Student: The target is a carbohydrate kinase PfkB domain-containing protein from Terriglobia, possibly just one domain of it, and the binder is a 65-residue minibinder.

Target sequence: MISGARLLHIDGHDTPAVARAAEIARAHGIPVTVDVDTVYHGFDRVLPNIDYLITSSEFPPQWTNERDPFRALIMIQQEFGMKVAAMTLGAFGAIARMDGEFVYSPAFVVDCVDTTGAGDVFHGAFCYSILEGLKLRDALDFSNAMAALNCMEIGARGGIRDAAAARDLIATGQRRSKRDFVQRASS

Starting design: MSDLLKFIESYNKSKGIPINPYWFYSLQSALERGILTDEDIEDAFAAEFNISYEELEKLKEEFKQ

Modelled complex:
């Protein structure tokens, strides 16, 4: 999943322990990523100490009681100040907000056989991308490509050894949308 | 909600697929913001259900009544 003490990855289970771990990581300058798809009790203690929030599209509206998940994502990022607030859009890919702008990474069109583990593969690939220093769009593209490769095989086979295939897919693959989204709520 | 999303919701119901309102909210918002087009959503829907473009247009016409 992630290498060494250079990054802390959190999924929301055992919220008191997770909140403490995030506080310690921030105090030591260790970046913190969060994978969450539901509202956990006490998660308001976790959110102030994370750098990368990656959610399902259901989490932001459930947290904020705002139906529009894009508006809800803005509200969460404004409240807690994380560097990147992102949500997955299923078959359409992922969208993230950083520096007041939305960045859209369309999913890749593949012959999907088995979606099992695609979310875990996406999050692992994103953590890898952050550790490699990729810019946000490149990190999302890599994560989408790795998840797409996972969906083409029975059983999860994600990880570093598929990185060359992911780069090929990014270079030559068909995207679900050709939109080059420029965020509409910037500045 | 857009006519396309109303059709998809109705189609999912007819197939016994549970309706997730947050999913439809996100698709509606993506359409309003120009992140996705009707074509993007139709292509994904057609692929999911293995439906030809011709069959999709027929189903959409039947939904309009």
């Amino acid at each position: 999943m992630i290498s060494g003490a250079r990054l802390l990855h959190i999924d929301g289970h055992d919220t008191p322990a997770v909140a403490r771990a995030a506080e310690i990581a921030r105090a030591h300058g260790i970046p913190v990523t969060v994978d969450v798809d539901t509202v956990y009790h006490g998660f308001d203690r976790v959110l102030p100490n994370i750098d990368y929030l990656i959610t399902s599209s259901e989490f932001p509206p459930q947290w904020t009681n705002e139906r529009d998940p894009f508006r809800a994502l803005i509200m969460i990022q404004q409240e807690f100040g994380m560097k990147v607030a992102a949500m997955t859009l299923g078959a359409f890919g992922a969208i993230a907000r950083m520096d007041g702008e939305f960045v859209y990474s369309p999913a890749f069109v593949v012959d999907c056989v088995d979606t099992t583990g695609a979310g875990d593969v996406f999050h692992g690939a994103f953590c890898y991308s952050i550790l490699e220093g990729l810019k946000l769009r490149d990190a999302l593209d890599f994560s989408n490509a790795m998840a797409a490769l996972n969906c083409m095989e029975i059983g999860a086979r994600g990880g570093i050894r598929d990185a060359a295939a992911a780069r090929d897919l990014i270079a030559t693959g068909q995207r679900r949308s050709k939109r080059d989204f420029v965020q509409r709520a910037s500045s | 909600m857009s006519d396309l999303l109303k059709f998809i919701e109705s189609y999912n119901k007819s197939k016994g697929i549970p309706i997730n309102p947050y999913w439809f909210y996100s698709l509606q918002s993506a359409l309003e913001r120009g992140i996705l087009t009707d074509e993007d959503i139709e292509d994904a829907f057609a692929a999911e259900f293995n439906i030809s473009y011709e069959e999709l247009e027929k189903l959409k016409e039947e939904f309009k009544q």

How does the binder sit?

Tutor: The structures are computed, and each change in binding is a model's judgment of the interface, not a measurement. Residues we discuss numbered 57 or above are the target's, and lower ones are the binder's.

Along the binder's second helix, Tyr22 lies against Glu58, Pro61 and Gln62, while Trp23 and Leu27 meet Phe92 on a target strand. Ser29 and Arg33 make polar contacts with Asp68 and lean on Phe70. Leu36, in the following loop, also reaches Phe92, as do Ile41 and Ala44 in the third helix.

Student: What does Ser26Ala do?

Tutor: This mutant ranks better and becomes the best design so far. Ser26, in the second helix, only grazes Ser57, Pro69 and Phe70, and alanine adds a light touch on Leu89. The contacts say little, but alanine favors helices, and removing an unpaired hydroxyl may suit these largely nonpolar surroundings.

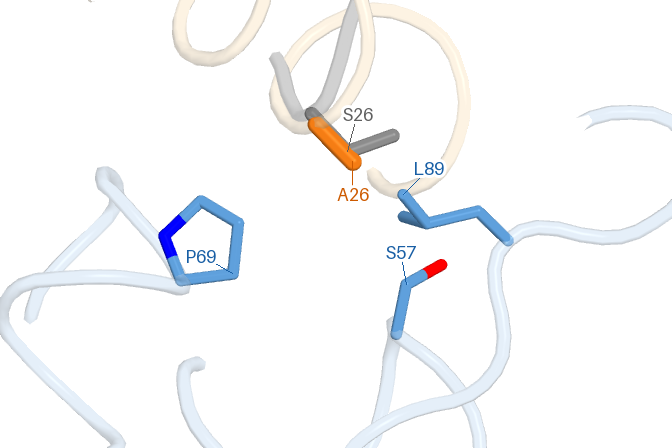
Ser26Ala near the target's Ser57, Pro69 and Leu89, with the old side chain gray, the new one orange and target residues blue. Dashes in these pictures mark polar contacts in a single prediction; the text counts only contacts that most of the models share.

Student: And Tyr22Asn?

Tutor: It is predicted to bind far more weakly. Tyrosine spreads its ring across Glu58, Pro61 and Gln62 on a target helix, whereas with asparagine the model cannot place the binder reliably. A short amide probably cannot replace that broad surface.

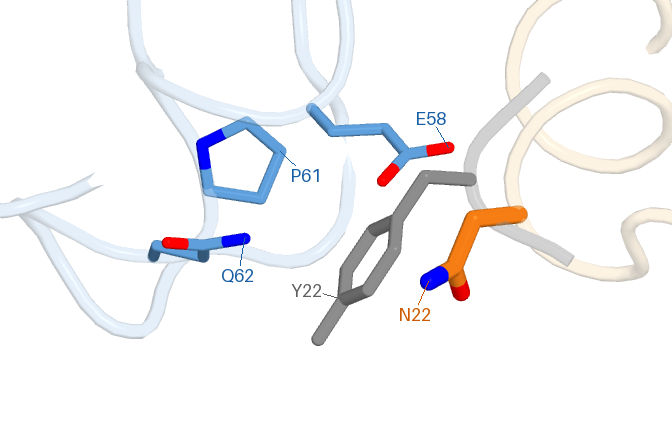
Tyr22Asn with the target's Glu58, Pro61 and Gln62.

Student: What about Ser29Met/Arg33Met?

Tutor: The calculation strongly disfavors the pair. Both methionines still touch Phe70, but Ser29's hydrogen bond and Arg33's salt bridge to Asp68 disappear, as does Gly34's backbone bond to Arg179. Leaving Asp68 without those partners is a plausible cost, though the two replacements cannot be judged separately.

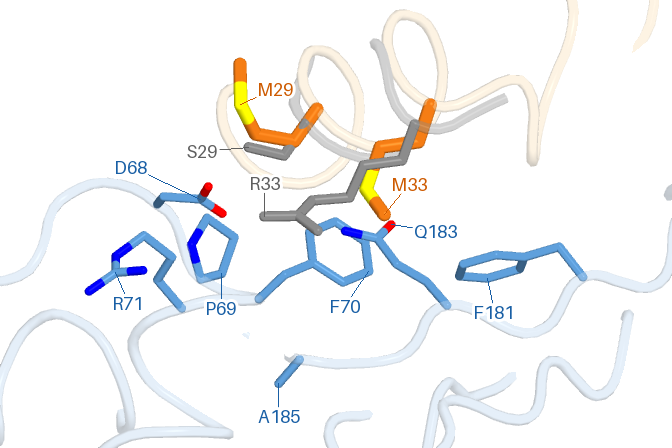
Ser29Met/Arg33Met near the target's Asp68, Pro69, Phe70 and Arg71.

Student: How does Leu36Met fare?

Tutor: It is expected to enhance affinity, and it joins Ala26 in the best design so far. Leucine rests on Phe92, while the longer, more flexible methionine reaches Ile95 and Tyr104. The binder shifts: Tyr22 trades Gln62 for Ser57, and Trp23 gains hydrogen bonds to Ser57 through its own backbone and to the backbone of Leu89. Gly34's bond to Arg179 and Ile35's contact with Phe70 are lost. The benefit may come from this reseating as much as from methionine itself.

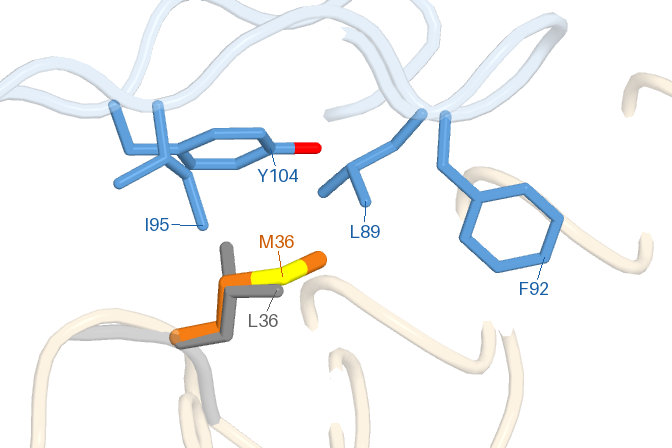
Leu36Met with the target's Leu89, Phe92, Ile95 and Tyr104, the old binder overlaid on the new pose.

Student: What happens with Leu27Ala?

Tutor: It ranks far worse. Alanine still touches Phe92, but offers much less nonpolar surface. Trp23 loses both new hydrogen bonds and Tyr22 leaves Ser57, which suggests that leucine's bulk helps hold the second helix in position.

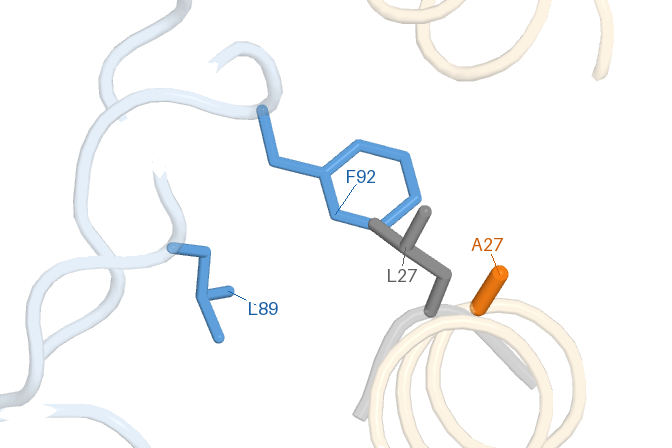
Leu27Ala beside the target's Leu89 and Phe92.

Student: And Trp23Gln/Ala44Gly?

Tutor: Predicted affinity is about the same, and the pair is not kept. Glutamine reproduces tryptophan's hydrogen bonds and its contacts with Leu89 and Phe92. Glycine only brushes Ala91 and Phe92, giving up alanine's firmer contact with Phe92 and its backbone bond to Arg176, and the pose shifts. The large ring at 23 seems dispensable here, although one replacement could be offsetting the other.

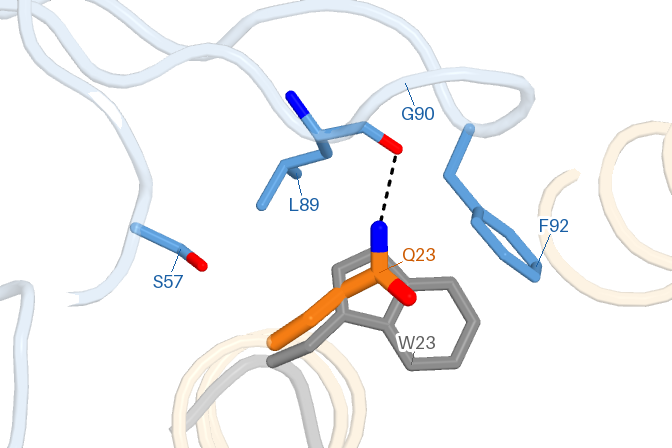
Trp23Gln with the target's Ser57, Leu89, Gly90 and Phe92.

Student: What comes of Leu27Asp/Phe45Pro?

Tutor: This mutant is strongly disfavored, and no dependable binding arrangement emerges. Aspartate puts a charge where leucine covered Phe92. Phe45 has only a glancing contact with that ring, but proline could disrupt the third helix. Either might be enough.

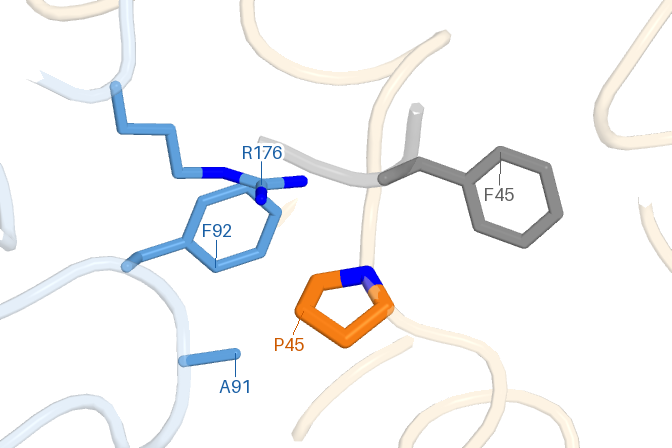
Phe45Pro near the target's Ala91, Phe92 and Arg176.

Student: What about Ala47Val?

Tutor: It is expected to reduce affinity greatly. Ala47, in the third helix, nestles against Arg176. Valine meets Val109 instead, and Tyr22 loses Ser57 far away. The branched side chain may be too bulky for this spot, and it also suits a helix less well.

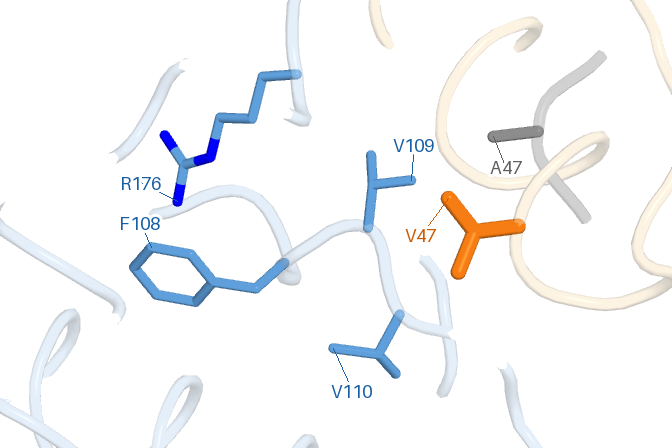
Ala47Val with the target's Phe108, Val109, Val110 and Arg176.

Student: And Ser29Ile/Asp43Val?

Tutor: That ranks worse. Isoleucine keeps the Phe70 contact but cannot hydrogen-bond to Asp68. Asp43, in the third helix, lies against Ser177 and pairs with Arg179, whereas valine just skims Ser177 and Lys178. Polar partnerships are lost at both places, so neither replacement can be singled out.

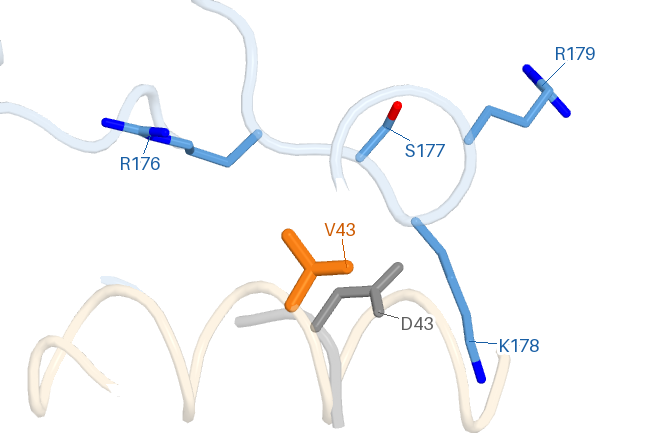
Asp43Val beside the target's Arg176, Ser177, Lys178 and Arg179.

Student: How does Tyr22Asp compare?

Tutor: It is predicted to bind much more weakly. Aspartate forms a salt bridge with Arg67, but abandons tyrosine's contacts with Ser57, Glu58 and Pro61. Asn20's hydrogen bond to Glu58 goes too, along with those of Trp23. As with asparagine, the missing ring is the likely problem, and a new charge pair does not compensate.

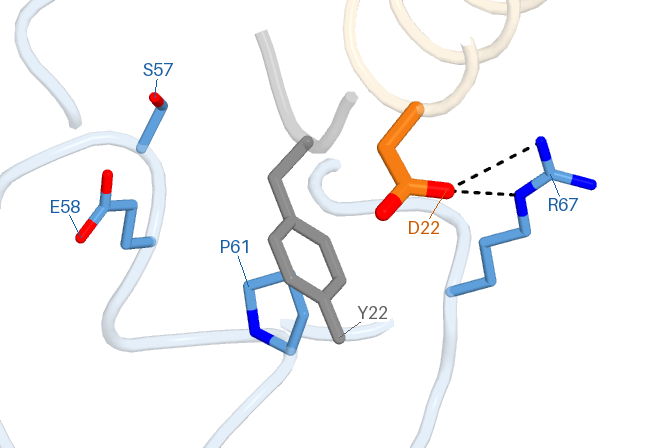
Tyr22Asp among the target's Ser57, Glu58, Pro61 and Arg67.

Student: What does Glu48Met do?

Tutor: The calculation disfavors it by a wide margin. Glu48, in the third helix, touches Ala91 and forms a salt bridge with Arg176. Methionine lies against Phe92 instead, while Tyr22 and Trp23 lose their hold on Ser57. The negative charge appears more valuable here than extra nonpolar contact.

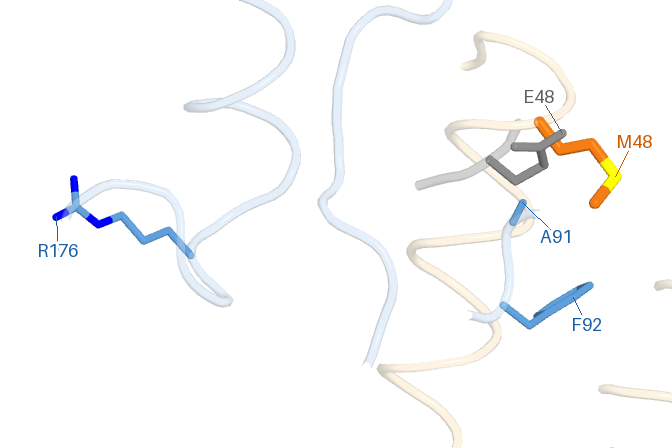
Glu48Met with the target's Ala91, Phe92 and Arg176.

Student: And Pro21Lys/Glu48Asp?

Tutor: The pair is favored, and both replacements enter the best design so far. Aspartate keeps the Ala91 contact and the Arg176 salt bridge with a shorter side chain. Neither proline nor lysine at 21, early in the second helix, contacts the target consistently, and Asp43 loses its salt bridge to Arg179. The contacts do not explain the gain or show which replacement supplies it.

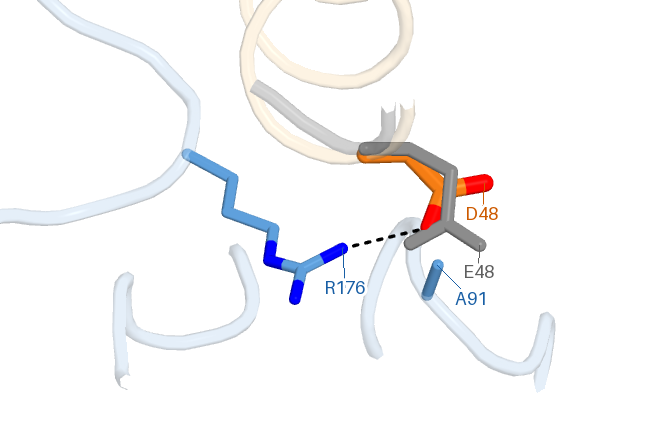
Glu48Asp beside the target's Ala91 and Arg176.

Student: What happens with Ala30Leu?

Tutor: It ranks much worse. Ala30, in the second helix, sits lightly against Phe70 and Ile95. Leucine presses on Phe70 and the binder moves, with Tyr22 and Trp23 losing Ser57 and Tyr25 losing Pro69. There is probably too little room for leucine in the earlier pose.

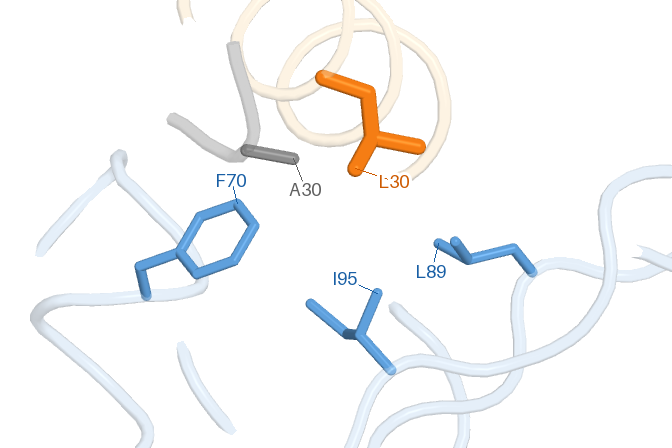
Ala30Leu near the target's Phe70, Leu89 and Ile95.

Student: What about Tyr22Gln/Leu56Val?

Tutor: A large reduction in affinity is expected. Glutamine still reaches Glu58 and Pro61 but not Ser57, and Tyr25 loses its close fit against Arg67, although Glu39 gains a salt bridge with Arg179. Position 56, in the fourth helix, has no lasting target contact either way. The other mutants at 22 make the lost tyrosine the likelier cause, but valine could affect the binder's fold.

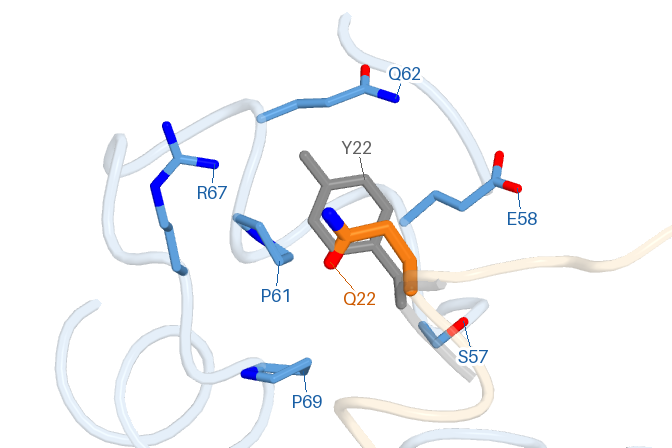
Tyr22Gln with the target's Ser57, Glu58, Pro61 and Arg67.

Student: And Ile41Asp?

Tutor: It is predicted to bind far more weakly, and the model settles on no reliable pose. Ile41 sets a nonpolar side chain from the third helix against Phe92. Burying a carboxylate there would probably be costly.

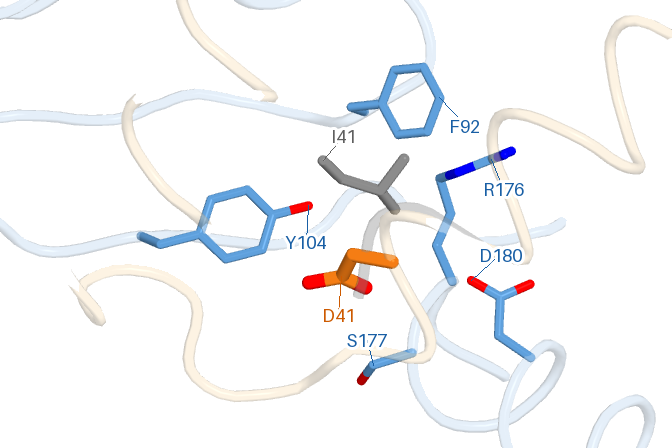
Ile41Asp near the target's Phe92, Tyr104 and Arg176.

Student: Which design is best overall?

Tutor: The one carrying Pro21Lys/Ser26Ala/Leu36Met/Glu48Asp. It ranks far better than the starting design, and its interface is predicted with confidence.

Final design: MSDLLKFIESYNKSKGIPINKYWFYALQSALERGIMTDEDIEDAFAADFNISYEELEKLKEEFKQ

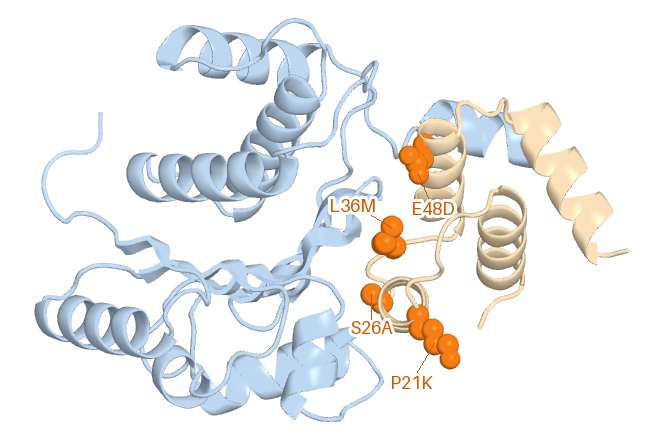
The final complex, with the target pale blue, the binder pale orange and the side chains that differ from the start as orange spheres.

Student: So what does this target want from a binder?

Tutor: The predictions favor a nonpolar center, with Leu27 and Ile41 on the target's Phe92 and Met36 reaching Ile95 and Tyr104. On one flank they favor Tyr22's ring across Ser57, Glu58 and Pro61, and on the other an acidic side chain at 48 facing Arg176. They favor alanine at 26, 30 and 47. Evidence from paired replacements also supports keeping Ser29 and Arg33 as partners for Asp68, and suggests that position 23 can take glutamine as well as tryptophan, with its hydrogen bonds preserved.

The calculation disfavors smaller polar residues at 22, trimming Leu27, putting a negative charge against Phe92, adding bulk at 30 or 47, and trading the polar partners of Asp68 or Arg176 for nonpolar side chains.